The site on MAFB alternative, a bacterial protein, posed a problem of mixed chemistry. Arginines, a lysine and histidines shared the surface with aromatic rings and small residues, so a nanobody had to cover nonpolar patches while finding partners for the charged and polar groups beside them. All structures and binding outcomes here were computed from modelled interfaces, and none was measured.

The target sequence was: MSQVIEDMAETCIKAADVTKDVASGMAASAVQAAQWRRHLASQEIAGGHALSKHAGEFVGVGITTREQFARHVERIMTNASAFRELRNGRSAFWDDATGTVVIRNPSAVHGGTAFRPTTGRAYFEGLR

The starting nanobody was: EVQLVESGGGLVQAGGSLRLSCVASGITIDDDDLAWYRQPPGNERDWVATIQGDRTYYADSVKGRFTVSRDNAKNTLYLQMNSLEPEDTATYYCWDMLNDIWGQGTLVTVSS

Modelled complex:
Amino acid sequence: MSQVIEDMAETCIKAADVTKDVASGMAASAVQAAQWRRHLASQEIAGGHALSKHAGEFVGVGITTREQFARHVERIMTNASAFRELRNGRSAFWDDATGTVVIRNPSAVHGGTAFRPTTGRAYFEGLR
Amino acid sequence: EVQLVESGGGLVQAGGSLRLSCVASGITIDDDDLAWYRQPPGNERDWVATIQGDRTYYADSVKGRFTVSRDNAKNTLYLQMNSLEPEDTATYYCWDMLNDIWGQGTLVTVSS
């Protein structure tokens, strides 16, 4: 009698563990997909002309290569100081530490841009 | 094809004035954030001015001398440059910040 109850309890625990694992796997997949989208977006932006057009802005924060720039953009998109949804499917990410704005625009040729506005955070807060 | 085309550059005496134009085709720029940048020979591009909504912003080196504006009917961004100095010598570029499109540039040479 008690062995059957213990076996049923163990089966229920294992079923619950499987349910948790599936939910955790689905949550991990969603997090991984979001991280991958940010990685791809950062590569797209870095593969465009943003660094070459804004090179003077980034030398002062130690960013001179496409690889450094891509990592910088990805870091900001992952852990922005501030975020804004913009019109026409765009979004903006702000980094207080470096005064960088990242503008994600999936419709743009290079998927967006990043630069360091001289007006600082006020530029970011004026985006629409 | 989407293009920005700058014009109005040239040789001018120090203290003189020029007006640059940036004409857009293939897109409408009437609500876009737009900027002027300049690149002195052998140097990096420097920010000059931005128009964002109804607000305008200027680099300290040009404040009071340069005015950015737009004419939506002509789909054109302008830069009025007064009291020009030799250090204003550069290729001037317009940038549609919304669409991330740059023009080809127009050369301004300020002689002393």

Numbering runs sequentially along each chain, with no antibody scheme applied. In the starting model, the binder's CDR1 met target R87 and Y123, CDR2 lay against T119, Y123 and G126, and CDR3 stretched across H49, H54, R90 and F115, with framework residues adding contacts alongside. Every substitution was made in the binder and judged against the working design, the best one up to that point.

The first trial was D100→N in CDR3. The aspartate rested against target H49 and hydrogen-bonded to it, partly through the backbone. The substitution seemed to diminish predicted affinity sharply, and the variant could not be placed reliably on the target. Asparagine has nearly the same shape, so the likely cause was the lost charge or the exchange of an acceptor oxygen for a donor group.

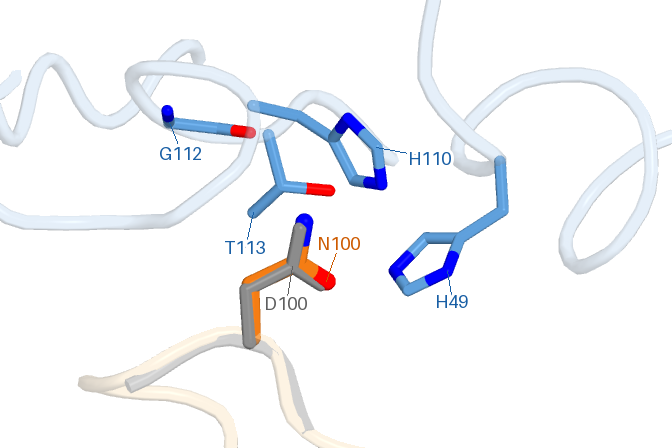
D100→N overlaid on the earlier pose near target H49 and T113, with the old side chain gray, the new one orange and target residues blue. Each close-up shows one of several predicted models, with close polar atoms joined by dashes; the text goes by what most predictions agree on, which may be fewer bonds.

Next came Y57→M in CDR2, where the tyrosine lay against target T119. Following this change, the binder was predicted to bind far more weakly, with no dependable arrangement on the target. A flexible methionine probably made a poor substitute for the broad, rigid face of a ring.

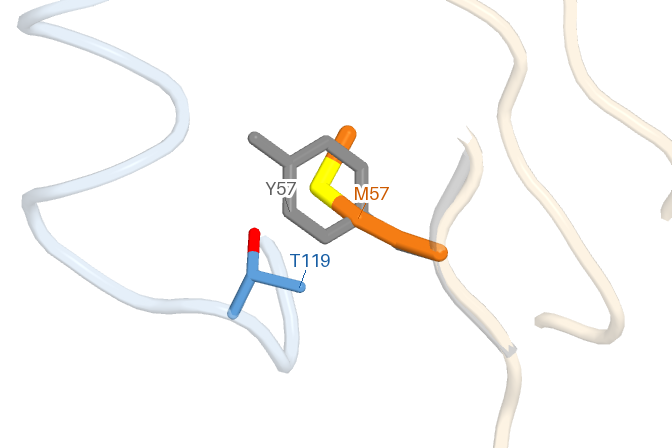
Y57→M overlaid on the earlier pose beside target T119.

D33→R + Q52→E altered CDR1 and CDR2 together. D33 hydrogen-bonded to target Y123, while Q52 lay over Y123 and G126 and hydrogen-bonded to their backbone. Our model estimated that the pair greatly diminished binding, and it left the pose uncertain. Arginine brought positive charge toward a basic surface, and glutamate could not donate a hydrogen bond as glutamine does. Either might have been responsible.

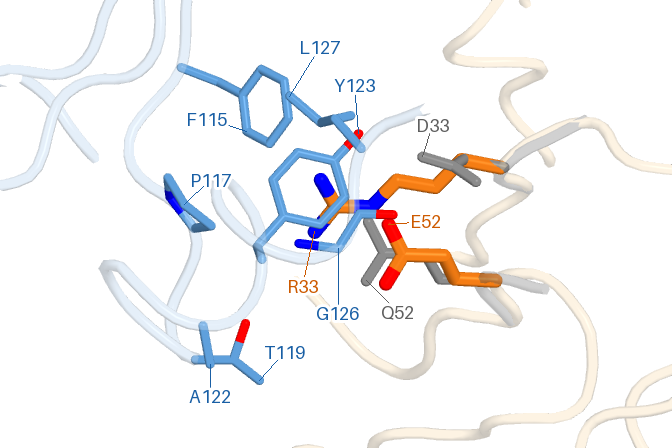
D33→R + Q52→E overlaid on the earlier pose around target Y123, G126 and L127.

Q52→L changed that glutamine alone, at its contact with target Y123 and G126. It seemed to cut predicted affinity severely, and no trustworthy complex emerged. Leucine offers similar bulk without polar atoms, which suggested that the hydrogen bonds to the target's backbone mattered more than simply filling the space.

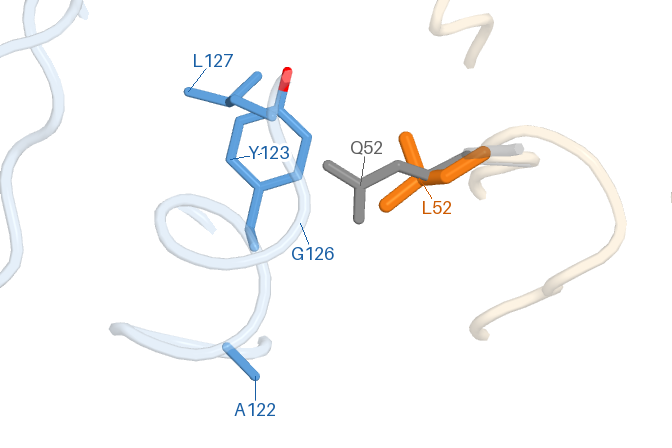
Q52→L overlaid on the earlier pose near target Y123 and G126.

L98→R replaced a CDR3 leucine that leaned on target R90 and made a backbone hydrogen bond to N105. Afterward the binder was expected to bind much more weakly, and its position was unresolved. Leucine can lie along the hydrocarbon stem of an arginine, whereas a second arginine would probably be repelled by its charge.

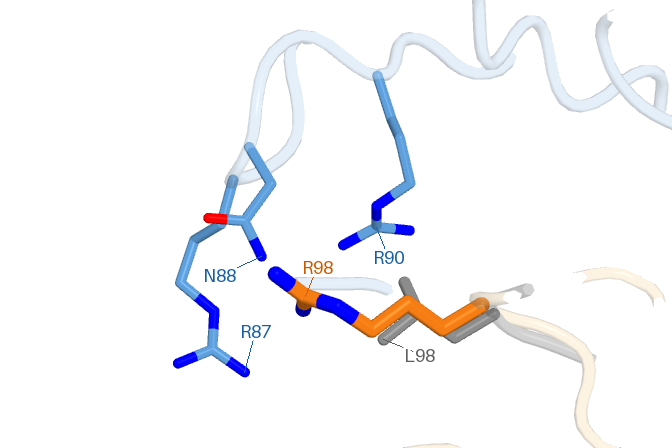
L98→R overlaid on the earlier pose near target R87, N88 and R90.

D32→E + Y57→W paired a CDR1 aspartate that had no steady target contact with the CDR2 tyrosine on target T119. Our model estimated that the pair boosted binding greatly, and it became the working design. E32 formed a salt bridge with target R90, and W57 covered A122 as well as T119.

The whole pose shifted. Binder D30 gained a backbone hydrogen bond to target R128, D31 bonded to N88, and R55 bonded to the backbone of A122. In the framework, Y37 came off target H54, E44 left G56, and R45 moved away from the like charge of K53. A longer acid and a wider ring both plausibly helped, but neither was tested alone, so the credit belonged to the pair.

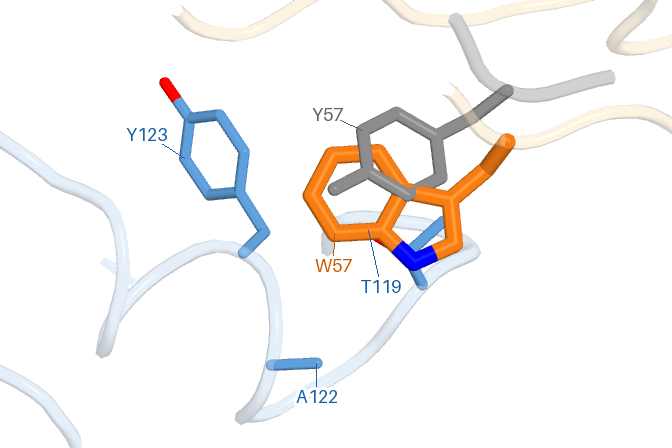
Y57→W beside target T119, A122 and Y123.

I101→V shortened a CDR3 residue with no consistent target contact. It seemed to leave predicted affinity about intact, and the working design kept its isoleucine. The valine only grazed target K53, so the missing carbon probably had little to do at the interface.

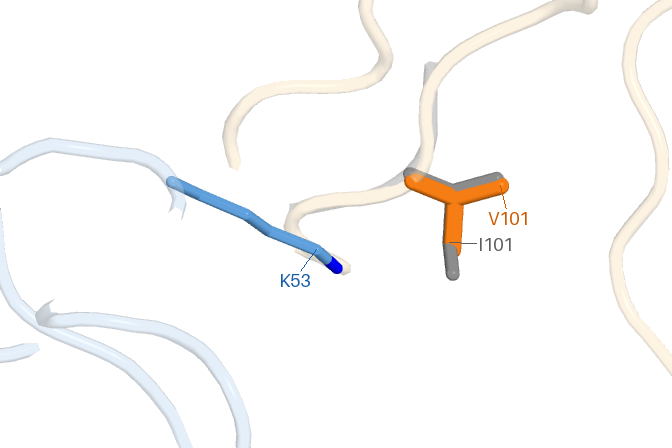
I101→V near target K53.

D33→E lengthened the CDR1 acid that now both touched and hydrogen-bonded to target Y123. With it, the binder was predicted to bind far more weakly and lacked a well-defined pose. The charge was unchanged, which pointed to geometry: an extra methylene may have pushed the carboxylate past its partner.

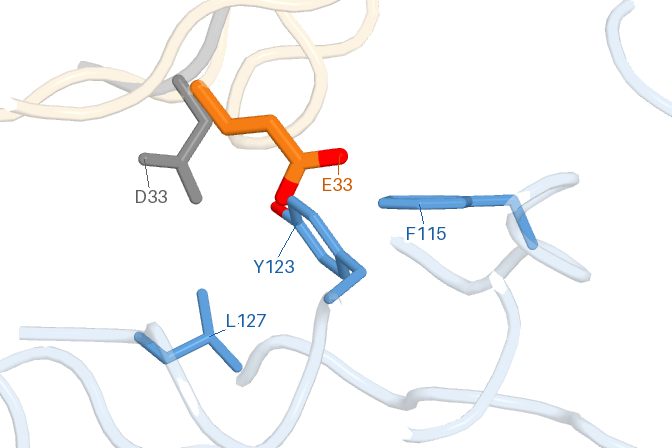
D33→E overlaid on the earlier pose among target F115, Y123 and L127.

E32→H + D33→H replaced the acid bridging to target R90 and the one bonded to Y123. Our model estimated a large loss of binding and could not settle on a complex. Histidine is bulkier and mostly neutral, so CDR1 presumably lost much of its attraction to the basic surface, though the two effects could not be separated.

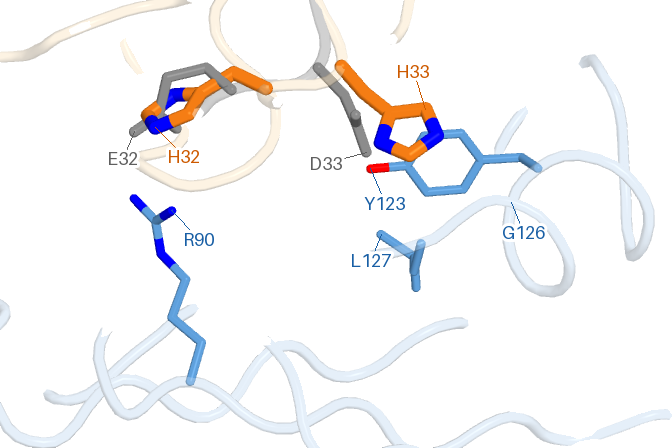
E32→H + D33→H overlaid on the earlier pose near target R90 and Y123.

L98→N + N99→S changed neighbours in CDR3. In the working design, L98 nestled against target R90 and I103, and N99 hydrogen-bonded to R90. The pair seemed to diminish predicted affinity heavily, leaving the placement in doubt. Asparagine would cover I103 poorly and serine might fall short of R90, and either could have loosened the loop.

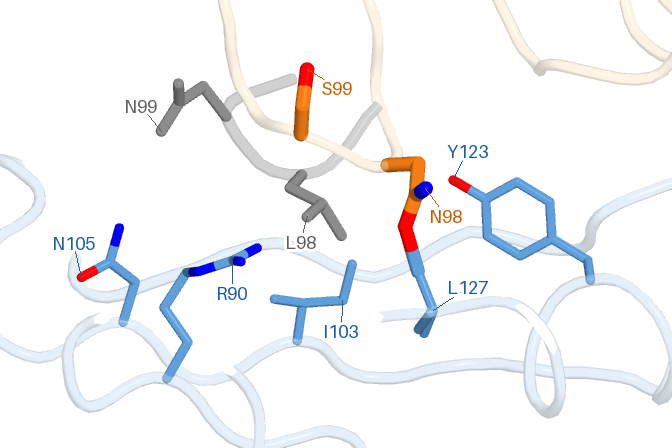
L98→N + N99→S near target R90, I103 and N105.

T56→I changed a CDR2 threonine that made no lasting contact with the target. Following the substitution, the binder was predicted to bind more strongly, and this variant became the working design. The isoleucine made no lasting contact either, and the differences lay elsewhere. Binder E32 gained a backbone hydrogen bond to target R128, D33 formed a salt bridge with it, and R70 no longer sat near its like charge, while D31 gave up its bond to N88. The effect was presumably indirect, but the contacts did not show how it arose.

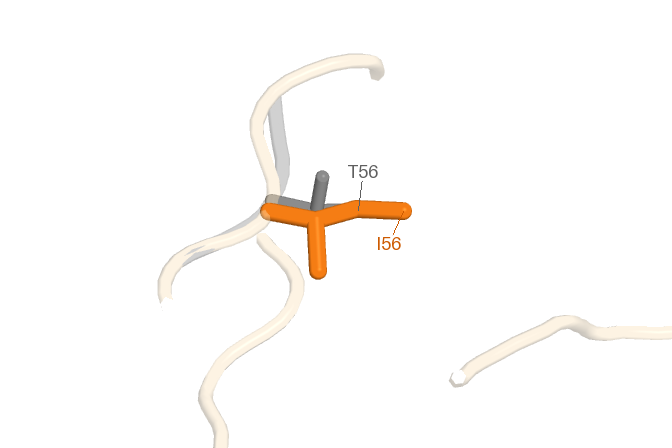
T56→I, with no target residue close enough to be drawn.

L98→I swapped the leucine against target R90 and I103 for its isomer. Our model estimated that this diminished binding greatly. The isoleucine only brushed R90, I103 and nearby residues. Binder E32 lost its salt bridge to R90, N99 lost its hydrogen bond there, and D100 came off target H54, despite new backbone hydrogen bonds involving D31 and Q52. Branching closer to the backbone probably spoiled the fit and unsettled the neighbouring contacts.

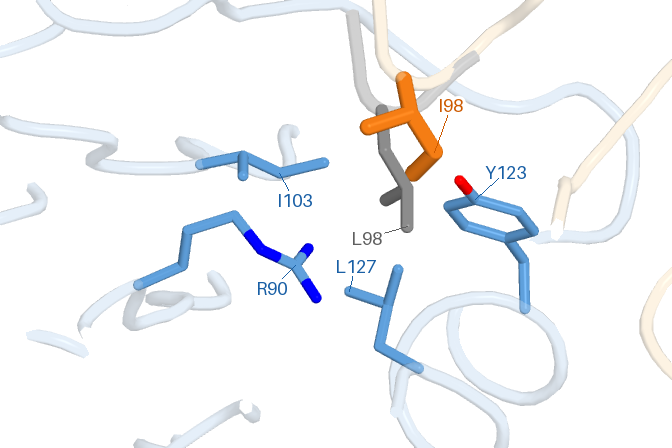
L98→I among target R90, I103, Y123 and L127.

D30→K + L98→M combined the CDR1 residue whose backbone bonded to target R128 with the same leucine on R90 and I103. The pair seemed to lower predicted affinity steeply. K30 hardly reached R128, and M98 lay against R90 and L127, no longer I103. Binder W102 gained contact with target K53, but D31 and E32 lost their salt bridges to R87 and R90, and E32 its backbone bond to R128. Lysine may have weakened the acidic loop's attraction, or methionine may have fitted differently enough to displace it.

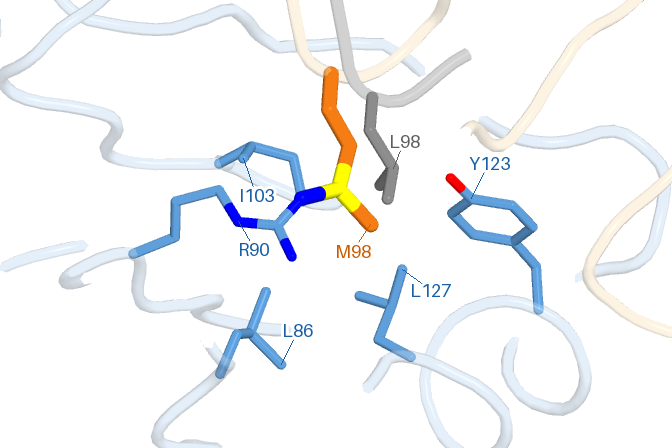
L98→M near target R90, I103 and L127.

D100→N was then tried in the shifted pose, where the aspartate touched and hydrogen-bonded to target H54 and T113, with a backbone bond to K53. The resulting binder was expected to bind far more weakly, and no credible pose was found. The same outcome with different partners strengthened the inference that the carboxylate itself mattered.

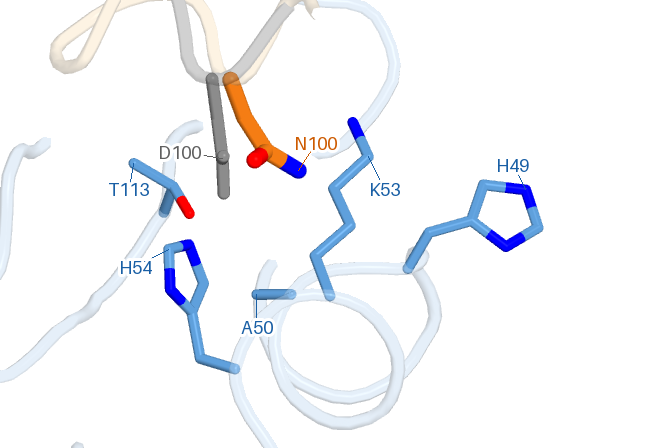
D100→N overlaid on the earlier pose near target K53, H54 and T113.

N99→P replaced the CDR3 asparagine that hydrogen-bonded to target R90. Our model estimated that it sharply diminished binding, and the complex became uncertain. Proline has no polar side chain and also restricts the backbone, so it may have both removed the bond and distorted the loop carrying L98 and D100.

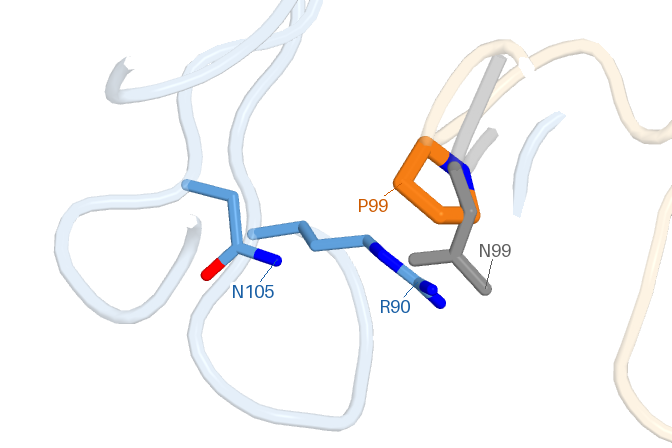
N99→P overlaid on the earlier pose near target R90 and N105.

Q52→L was revisited in the working design, where the glutamine lay over target Y123 and G126 and bonded to the backbone of Y123. It seemed to diminish predicted affinity severely, again without a reliable placement. The contacts gained elsewhere apparently could not make up for losing the amide.

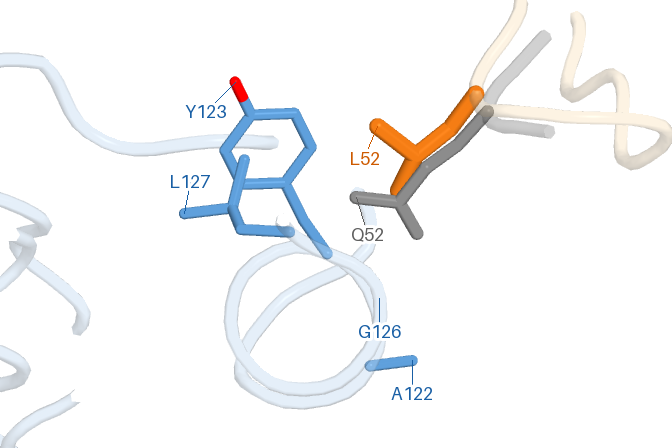
Q52→L near target A122, Y123 and G126.

Q52→I + R55→Q changed the CDR2 residues that hydrogen-bonded to the backbone of target Y123 and A122, respectively. Following the pair, the binder was predicted to bind much more weakly, and its orientation was unclear. Isoleucine cannot hydrogen-bond through its side chain, and glutamine is shorter than arginine, so both holds on this helix may have gone.

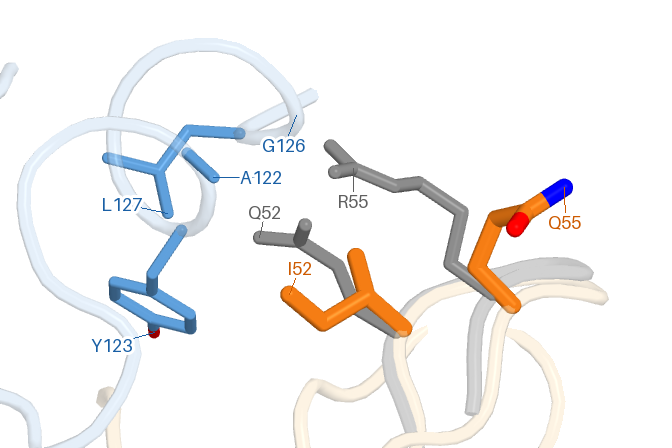
Q52→I + R55→Q overlaid on the earlier pose near target A122, Y123 and G126.

Q52→I alone changed the contact with target Y123 and G126 while keeping R55. Our model estimated another large drop in binding, with no convincing pose. This substitution was therefore enough to account for the previous result, and the cost of R55→Q remained unknown. Like leucine, isoleucine probably left a target backbone group without its partner.

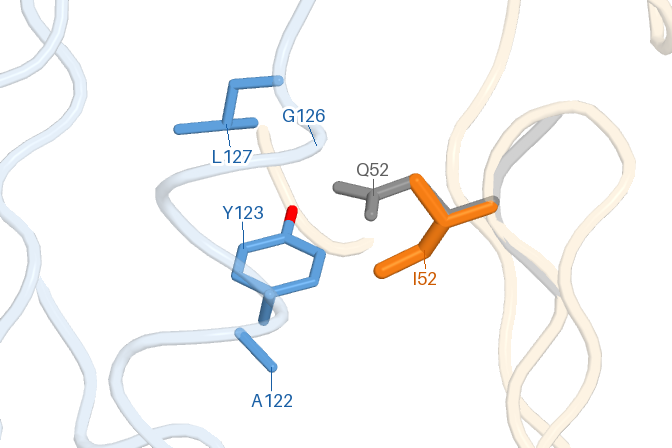
Q52→I overlaid on the earlier pose near target Y123 and G126.

D33→N neutralized the aspartate that touched and hydrogen-bonded to target Y123 and now formed a salt bridge with R128. It seemed to diminish predicted affinity greatly, and the binder could not be positioned with confidence. Asparagine kept the length without the charge, just as glutamate had kept the charge without the length, so the position appeared to need both.

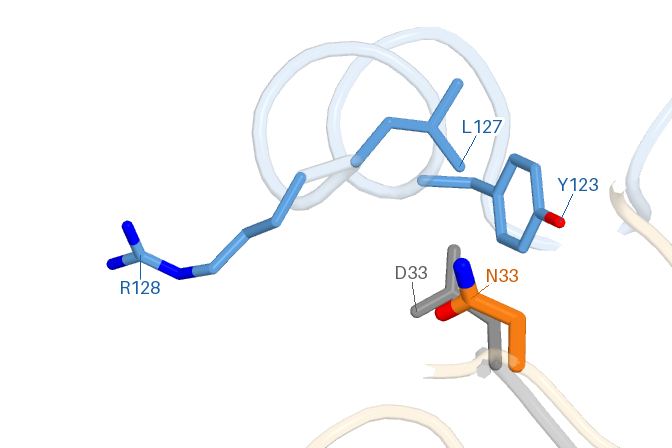
D33→N near target Y123, L127 and R128.

The best design overall carried D32→E + T56→I + Y57→W. It was predicted to bind far better than the starting nanobody, with a confidently modelled interface.

Its sequence was: EVQLVESGGGLVQAGGSLRLSCVASGITIDDEDLAWYRQPPGNERDWVATIQGDRIWYADSVKGRFTVSRDNAKNTLYLQMNSLEPEDTATYYCWDMLNDIWGQGTLVTVSS

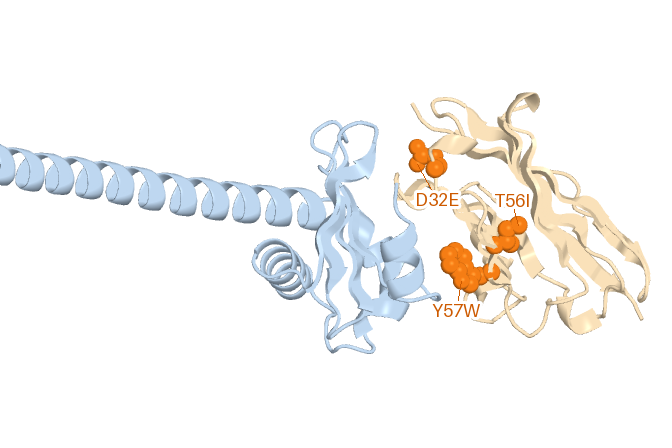
The whole final complex, with the target pale blue, the binder pale orange and the side chains that differ from the start as orange spheres.

The predictions favored an acidic CDR1 facing the target's arginines, with binder D31 paired to R87, E32 to R90, and a short aspartate at 33 between Y123 and R128. In CDR2 they favored glutamine at 52 for the backbone of target Y123 and a large aromatic at 57 over T119 and A122. Isoleucine at 56 helped without a steady contact of its own. In CDR3 they favored leucine at 98 against target R90 and I103, asparagine at 99 for R90, and aspartate at 100 for H54 and T113. Binder W47, W95 and M97 covered target T118, T119, H54, F115 and Y123, but were never varied.

The predictions argued against neutralizing the acids at 33 and 100, bringing positive charge toward the target's arginines, putting hydrocarbon at 52 or proline at 99, and giving up the ring at 57. Even D33→E and L98→I were costly in the model, so what this target appeared to want was the appropriate charge or polarity on a side chain of closely matched length and shape.